Biochemist: The target is a bacterial polymerase beta nucleotidyltransferase domain-containing protein.

Its sequence: MGGIVDLDKQLLEKIVNLILSHKKPEKVVLFGSRAEGSSKKTSDIDIAVFAKDWTSRDFNIVKNCLEEEIATPLKFDVVNFYGLTKESLKTNILKKGRVIYEA

The starting nanobody: QWQLVESGGGLVQAGGSLRLSCTASGFTISDFLFGWYRQTAGNEREWVAFIGSSGSTNYADSVKGRFTISRDNAKNTVYLQMNSLKPEDTAVYYCAAIRVFRGTASWGQGTPVTVSS

The two are predicted to dock like this:
């Protein structure tokens, strides 16, 4: 994977900006094909948010804000890390994810 | 060692202006997103403004049209120009430097701003 992320820097800055303008998490991690350098043009933008004090409403607000405020046809997949039950996904996020914000 | 030093806070009357500065040492700011936050006693830290590495800006609704964030990469400094100040702007103001992609945030120690009526 190296240090390469399949999103431009301005888009990553806007993602972090919009999340933080809503509510401060502990950490935000880009995962999936865009973090691993294997993405296609149409690949989703997969984001794990580490935030024990966020509710499902917080995650829905952030997802909607990202999709409305960022001029992209791509879909955002915003997951609550602490609500995940699939161990393989948690491991993938922790080992192959790319931290884009940490408090 | 990376450090952020905030300055420019103080006491000002409502309707007045202040300019906050956030100067980095130990790193160059060209690749960083910067934010200003503020905190009042008993409350969580509130986002105020962001400026991206390319200079794009975003503001909280409560400060739009009154506050301007800017950066001067040559001086390694980020500014928050605060105009038309209101008593509800009273807070300790913090700057934060965020290197997106590498995940690390650095914070200053804060500079107090008091707006009297």
């Amino acid at each position: 994977m190296g240090g390469i992320v399949d999103l431009d820097k301005q888009l990553l800055e806007k993602i972090v900006n919009l999340i933080l303008s809503h509510k401060k998490p502990e950490k935000v991690v880009l995962f999936g094909s865009r973090a691993e350098g294997s993405s296609k043009k149409t690949s989703d933008i997969d984001i794990a948010v580490f935030a024990k004090d966020w509710t499902s409403r917080d995650f829905n607000i952030v997802k909607n804000c990202l999709e409305e405020e960022i001029a992209t046809p791509l879909k955002f997949d915003v997951v609550n890390f602490y609500g995940l039950t699939k161990e393989s996904l948690k491991t993938n996020i922790l080992k192959k994810g790319r931290v884009i914000y940490e408090a | 060692q990376w450090q952020l030093v905030e300055s420019g806070g103080g006491l000002v009357q409502a309707g007045g202006s202040l300019r906050l500065s956030c100067t980095a040492s130990g790193f160059t700011i060209s690749d960083f997103l910067f934010g200003w936050y503020r905190q009042t006693a008993g409350n969580e830290r509130e986002w105020v403004a962001f400026i991206g590495s390319s200079g794009s800006t975003n503001y909280a609704d409560s400060v739009k049209g009154r506050f301007t964030i800017s950066r001067d990469n040559a001086k390694n400094t980020v500014y928050l120009q605060m105009n038309s100040l209101k008593p509800e702007d009273t807070a300790v103001y913090y700057c934060a430097a965020i290197r997106v992609f590498r995940g690390t945030a650095s914070w200053g120690q804060g500079t107090p701003v008091t707006v009297s009526s």

Structural biologist: Every structure and binding outcome here is a computed prediction, not a measurement.

Biochemist: Is the A105K mutant better, worse or the same as the starting design?

Structural biologist: Worse, by prediction, so the start remains the reference, our best design so far. A small CDR3 alanine becomes a long, positive lysine, but neither nanobody can be placed reliably on the target, so contacts offer no explanation.

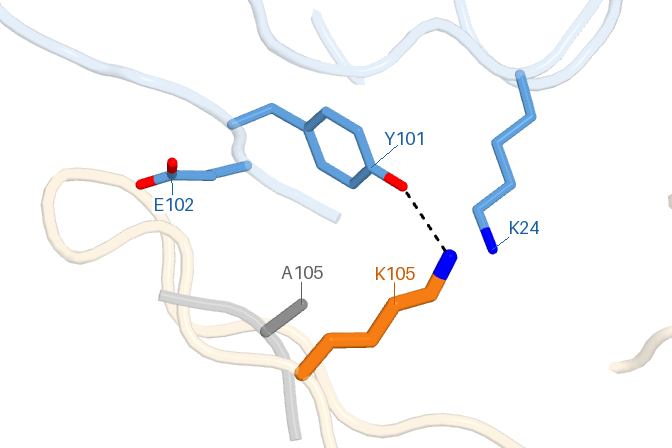
A105K beside target Lys24, Tyr101 and Glu102, with the old side chain gray, the new one orange and target residues blue. These views use one predicted model apiece and draw its polar contacts as dashes; the description keeps to bonds found in a majority of the models.

Biochemist: Would the nanobody bind better or worse after R99E?

Structural biologist: Worse, the prediction suggests. This replacement reverses a charge in CDR3. The binding arrangement is uncertain with either arginine or glutamate, so I can't name an interaction responsible.

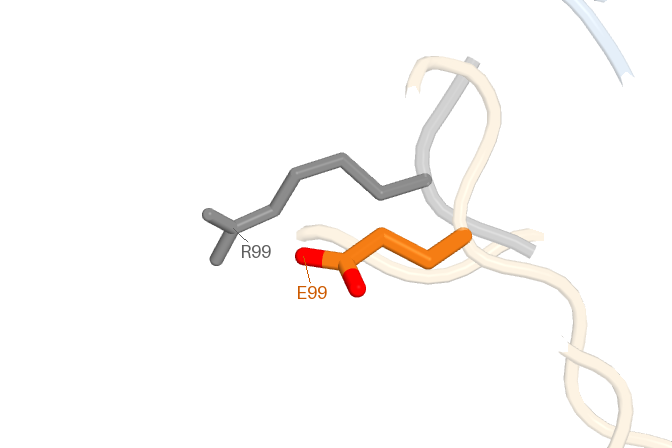
R99E, with no target residue close enough to be drawn.

Biochemist: How should G103N rank?

Structural biologist: Below the reference in predicted binding. Asparagine adds a polar side chain to CDR3 and restricts its backbone more than glycine does, but without a trustworthy complex the cause stays open.

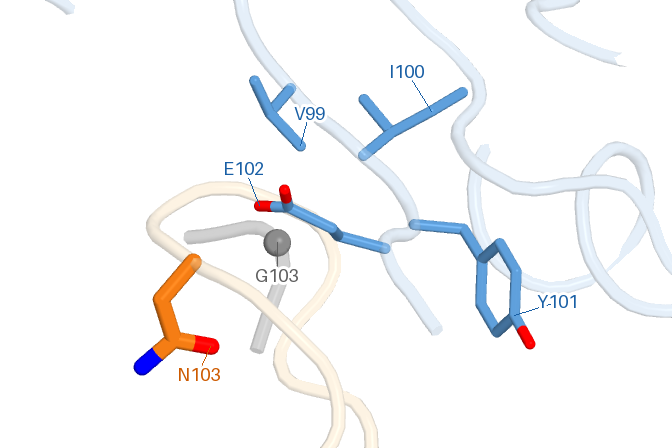
G103N beside target Val99, Ile100, Tyr101 and Glu102.

Biochemist: How does V100S compare in affinity?

Structural biologist: It is predicted to fall short of the reference. A hydrophobic CDR3 valine becomes a small, polar serine. Again, neither version settles into a position I can interpret.

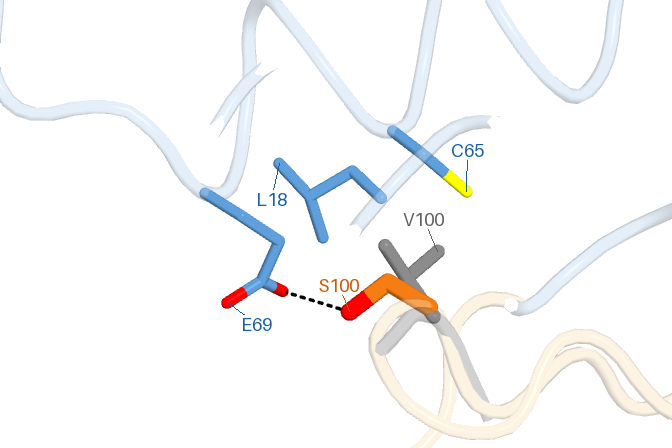
V100S, with the old binder laid onto the new pose, beside target Leu18, Cys65 and Glu69.

Biochemist: Is binding lost with L33M/F101L?

Structural biologist: No, predicted binding rises greatly, and this mutant becomes the reference. There is now a credible complex. In CDR1, Met33 rests against Glu13, Val16 and Asn17 on a target helix. In CDR3, Leu101 packs against target Val5, Leu12, Arg98 and Ile100, and its backbone hydrogen-bonds to that of Ile100, on a strand. Flexible methionine and the less bulky leucine may fit these surfaces better, though this pair alone can't apportion the credit.

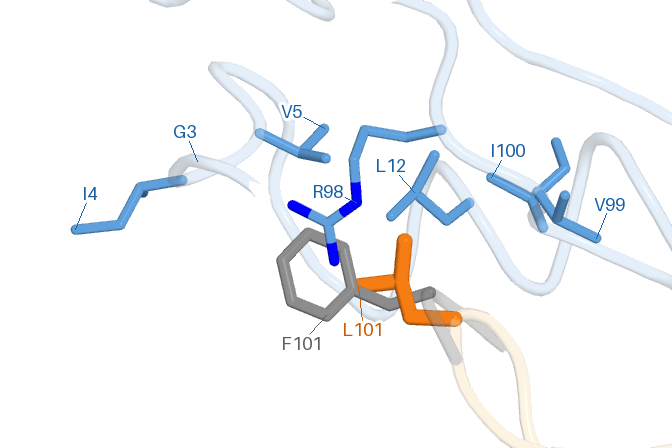
F101L among target residues including Val5, Leu12, Arg98 and Ile100.

Biochemist: Is F50W/G52P better, worse or the same?

Structural biologist: Worse, as modelled. In CDR2, Phe50 lies against target Asn17, Leu20 and Ser21. The larger tryptophan adds a hydrogen bond to Asn17 but gives up Ser21. Binder position 52 only grazes target Glu13 as either glycine or proline. The bigger ring or the stiffer backbone could be responsible.

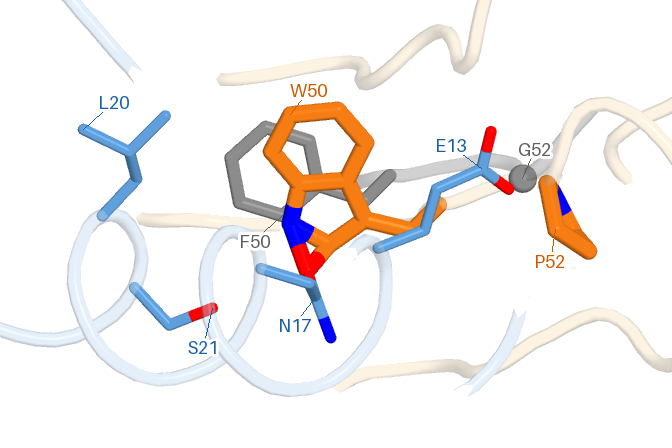
F50W/G52P beside target Glu13, Asn17, Leu20 and Ser21.

Biochemist: Would it bind better or worse after M33L/S56G?

Structural biologist: Worse, according to the prediction. Leu33 keeps target Glu13 but loses Val16 and Asn17, and binder Thr104 comes away from target Ala103. Position 56, in CDR2, has no consistent contact either way. I suspect the reduced helix packing, though the replacements aren't separated here.

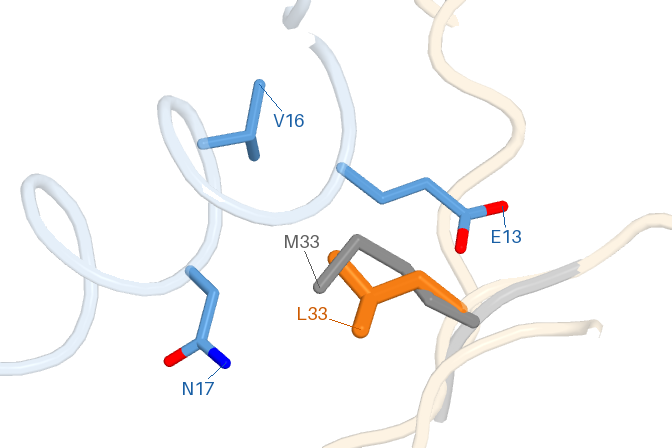
M33L beside target Glu13, Val16 and Asn17.

Biochemist: Where does F32I rank?

Structural biologist: Above the reference in computed binding, so it is carried forward. In CDR1, Phe32 has no lasting contact, and Ile32 only brushes target Glu13. Elsewhere, binder Ser53 gains hydrogen bonds to target Lys9 and Gln10, so the smaller side chain may help indirectly by letting the loops resettle. There are costs: binder Leu101 loses target Leu12 and Arg98, binder Thr104 loses target Ala103, and binder Glu44 approaches the similarly charged target Asp53.

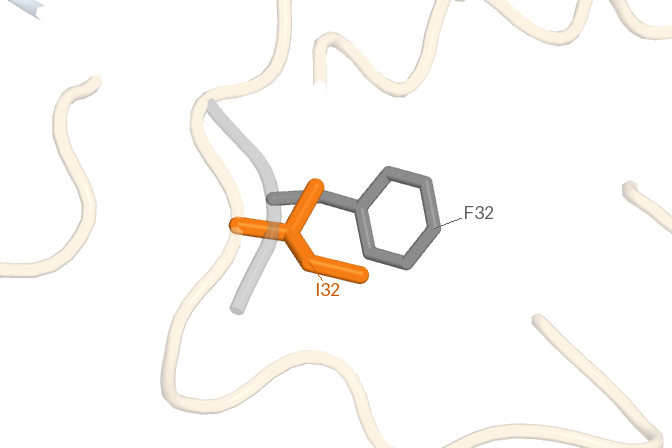
F32I, with no target residue near enough to show.

Biochemist: How does the affinity of S53Y compare?

Structural biologist: It falls far short of the reference in the prediction. Ser53, in CDR2, hydrogen-bonds to target Lys9, Gln10 and Glu13, with a backbone hydrogen bond to Glu13 as well. With tyrosine, no reliable complex emerges. Its hydroxyl sits at the end of a large ring, which probably can't fit where serine does.

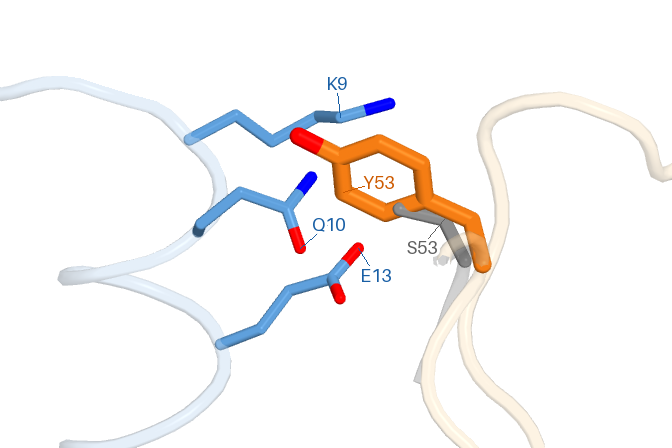
S53Y laid onto the earlier design's pose, beside target Lys9, Gln10 and Glu13.

Biochemist: Is binding lost with I32K?

Structural biologist: Yes, predicted binding declines sharply, and the nanobody's placement becomes uncertain. The faint contact between Ile32 and target Glu13 can't explain that much. Since phenylalanine and isoleucine both allow a defined complex, a hydrophobic residue here may support the shape of CDR1.

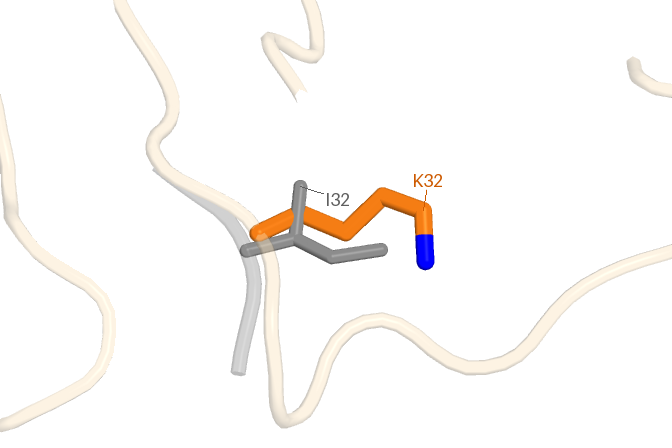
I32K, with no target residue within drawing range.

Biochemist: Is M33L alone better, worse or the same?

Structural biologist: Far worse, by prediction. Met33 covers target Glu13, Val16 and Asn17, whereas the leucine mutant finds no convincing position. This isolates the value of methionine. Both residues are hydrophobic and similar in size, so I infer that shape matters: an unbranched chain can follow the helix surface more easily.

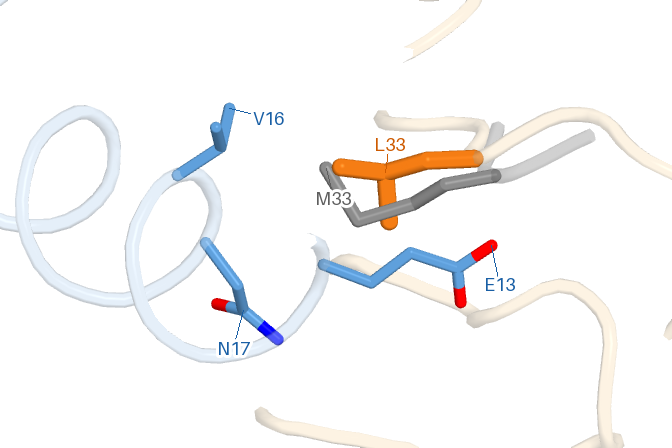
M33L with target Glu13, Val16 and Asn17.

Biochemist: Would it bind better or worse after I29L/M33L?

Structural biologist: Much worse, as computed. Position 29, in CDR1, makes no sustained contact with either side chain. Leu33 holds target Val16 and Asn17 but loses Glu13. Binder Asp31 trades its backbone hydrogen bond to target Lys9 for packing, and binder Ser53 and Ser54 lose their hydrogen bonds to target Gln10. The disturbance seems to spread along the helix.

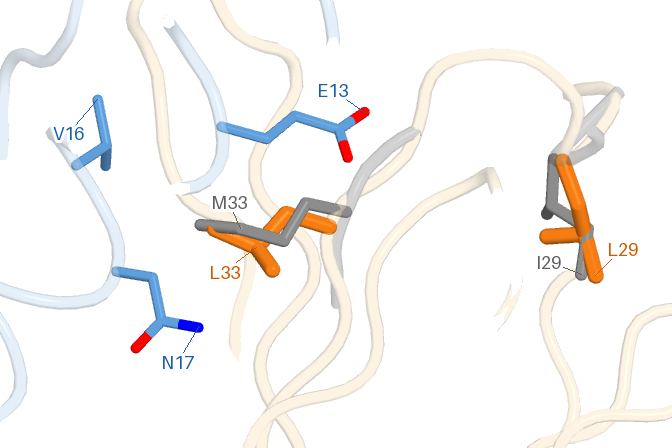
I29L/M33L with target Glu13, Val16 and Asn17.

Biochemist: How should R99D be ranked?

Structural biologist: Far above the reference in predicted binding, and it is kept. Arginine and aspartate both merely skim target Ile100, so direct contacts don't explain it. Nearby, binder Ile98 and Ala105 gain packing against target Tyr101, while binder Asp31 loses its backbone hydrogen bond to target Lys9. Aspartate may favor a CDR3 shape that meets the strand better. Negative charge alone is a doubtful explanation, since glutamate ranks worse than arginine, albeit in the starting design.

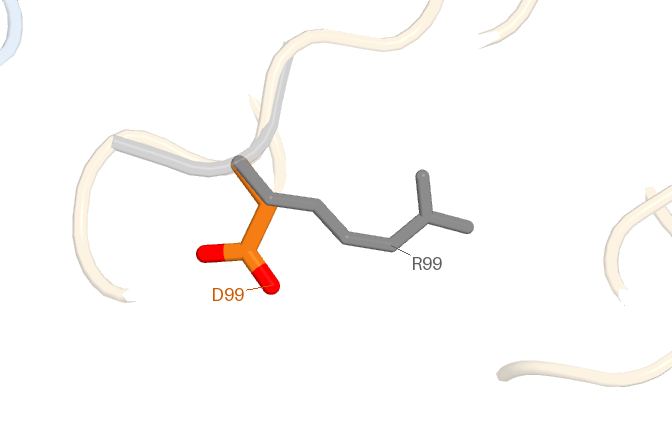
R99D, with no target residue close enough to appear.

Biochemist: How does F50W compare on its own?

Structural biologist: Its modelled affinity falls short of the reference. Trp50 hydrogen-bonds to target Asn17 but loses phenylalanine's packing against Leu20 and Ser21. Hydrogen bonds from binder Ser53 to target Gln10 and binder Asn58 to target Asn17 also go. Binder Asp31 regains its backbone bond to target Lys9, and binder Ile98 reaches target Val16, but apparently these don't make up for the poorer fit.

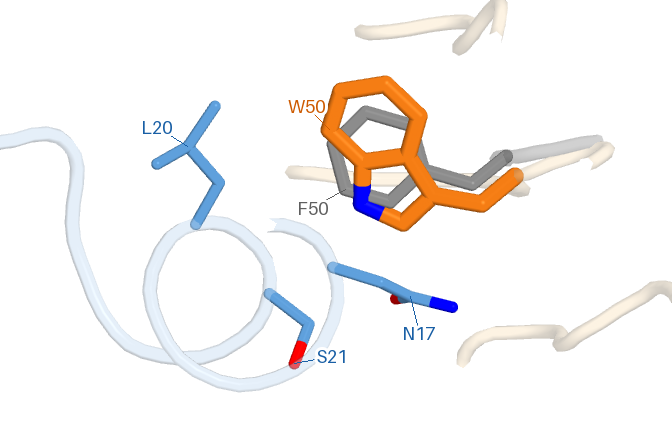
F50W beside target Asn17, Leu20 and Ser21.

Biochemist: Is binding lost with S54D/T104R?

Structural biologist: No, it is predicted to stay about the same, and the reference stands. In CDR2, Ser54 hydrogen-bonds to target Gln10; aspartate packs there instead, with its negative charge near target Glu13. In CDR3, position 104 hardly meets target Glu102 as threonine or arginine. Both replacements may be tolerated, or their effects may cancel.

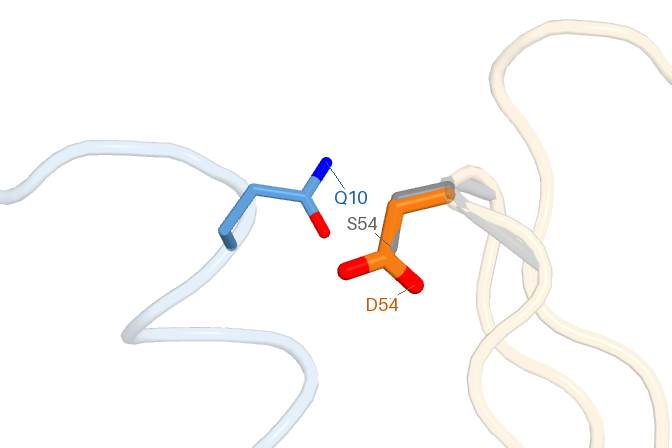
S54D beside target Gln10.

Biochemist: Is M33L/T104S better, worse or the same?

Structural biologist: Worse, in the prediction. Leu33 retains target Glu13 and Val16 but misses Asn17, while binder Ser104, like threonine, only grazes target Glu102. Leucine again covers just part of methionine's patch, which is the likelier cause.

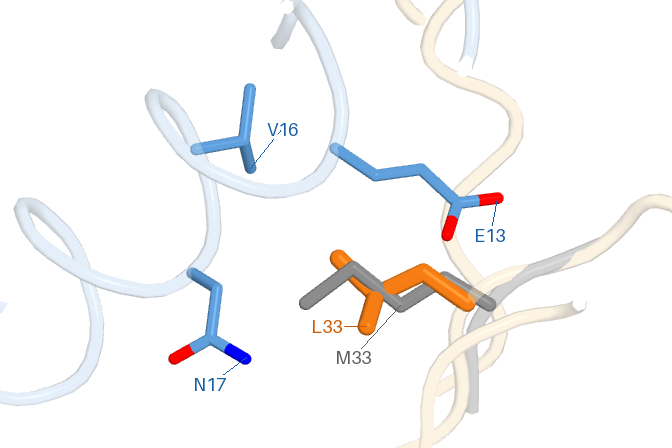
M33L next to target Glu13, Val16 and Asn17.

Biochemist: Would it bind better or worse after S54G/R102Y?

Structural biologist: It is expected to bind worse. Gly54 lacks serine's hydrogen bond to target Gln10 and only brushes Gln10 and Glu13. In CDR3, position 102 has marginal contact with target Val99 before and after, although binder Gly103 gains a hydrogen bond between its backbone and that of Val99. Losing the serine may outweigh that, but aspartate's apparent acceptance there leaves the tyrosine under suspicion too.

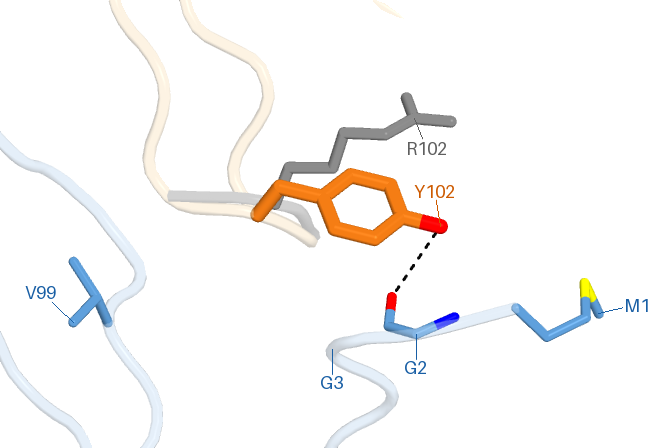
R102Y beside target Met1, Gly2, Gly3 and Val99.

Biochemist: Where should S53N rank?

Structural biologist: Far below the reference in predicted binding. Serine's hydrogen bonds to target Lys9, Gln10 and Glu13 give way to an ill-defined complex. Asparagine can form hydrogen bonds, as tyrosine can, so this site seems to require small size as well as polarity.

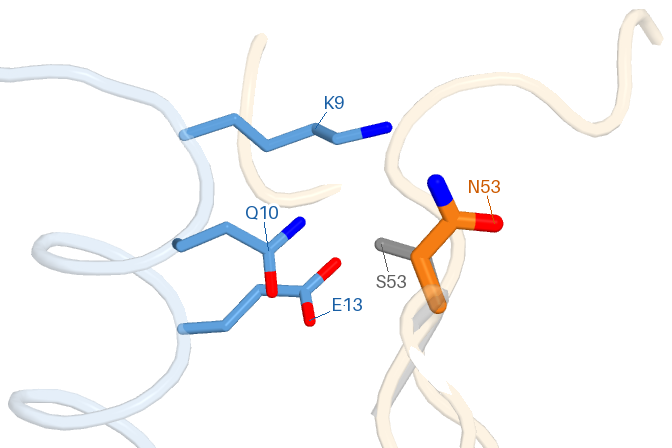
S53N laid onto the earlier design's pose, beside target Lys9, Gln10 and Glu13.

Biochemist: How does F50Y compare in affinity?

Structural biologist: It is predicted to fall far short of the reference. Tyr50 hydrogen-bonds to target Glu13 and still lies against Asn17, but leaves Leu20 and Ser21. As with tryptophan, binder Ser53 and Asn58 lose their bonds to target Gln10 and Asn17, respectively, while binder Asp31 regains its backbone bond to target Lys9. Satisfying a polar group on either ring may draw it away from better packing.

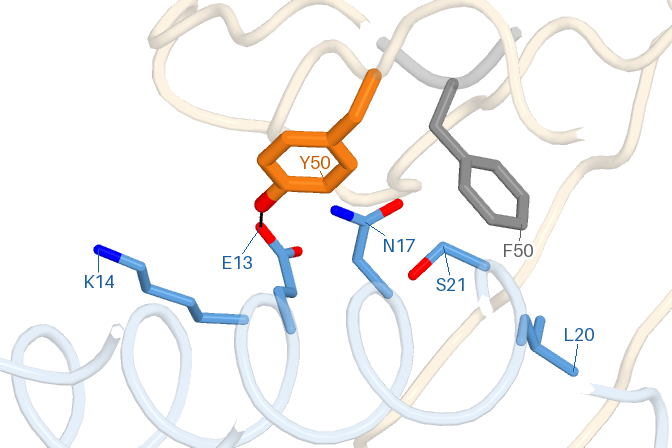
F50Y beside target Glu13, Lys14, Asn17, Leu20 and Ser21.

Biochemist: Which design is best overall?

Structural biologist: The one carrying F32I/L33M/R99D/F101L, which is predicted to bind far better than the start and has a confidently modelled interface.

Its sequence: QWQLVESGGGLVQAGGSLRLSCTASGFTISDIMFGWYRQTAGNEREWVAFIGSSGSTNYADSVKGRFTISRDNAKNTVYLQMNSLKPEDTAVYYCAAIDVLRGTASWGQGTPVTVSS

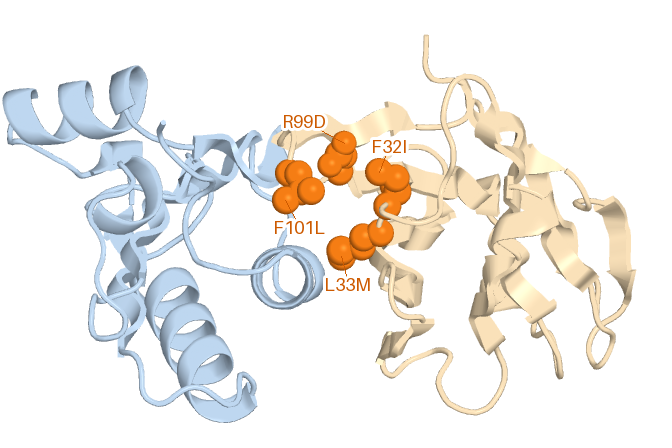
The whole final complex, with the target pale blue, the binder pale orange and side chains that differ from the start as orange spheres.

Biochemist: What does this target want from a binder?

Structural biologist: The predictions favor close hydrophobic packing along its helix: flexible Met33 against target Glu13, Val16 and Asn17, the plain ring of Phe50 against target Asn17, Leu20 and Ser21, and Val100 against target Leu12, Glu13 and Val16. Binder Leu101 meets target Lys9, while framework Trp47 and Trp107 meet target Ser21 and the loop residue Lys24, respectively.

Polar contacts surround that packing. A small serine at binder position 53 bonds to target Lys9, Gln10 and Glu13. Binder Asp31 forms a salt bridge with Lys9, and binder Ser54 and Asn58 hydrogen-bond to Gln10 and Asn17, respectively. At the strand, binder Ile98 and Ala105 pack against target Tyr101, and binder Gly103 pairs backbones with target Glu102.

The predictions also favor isoleucine at binder position 32 and aspartate at 99, probably for loop shape. They disfavor lysine at 32, leucine at 33, tryptophan or tyrosine at 50, and the larger asparagine or tyrosine at 53.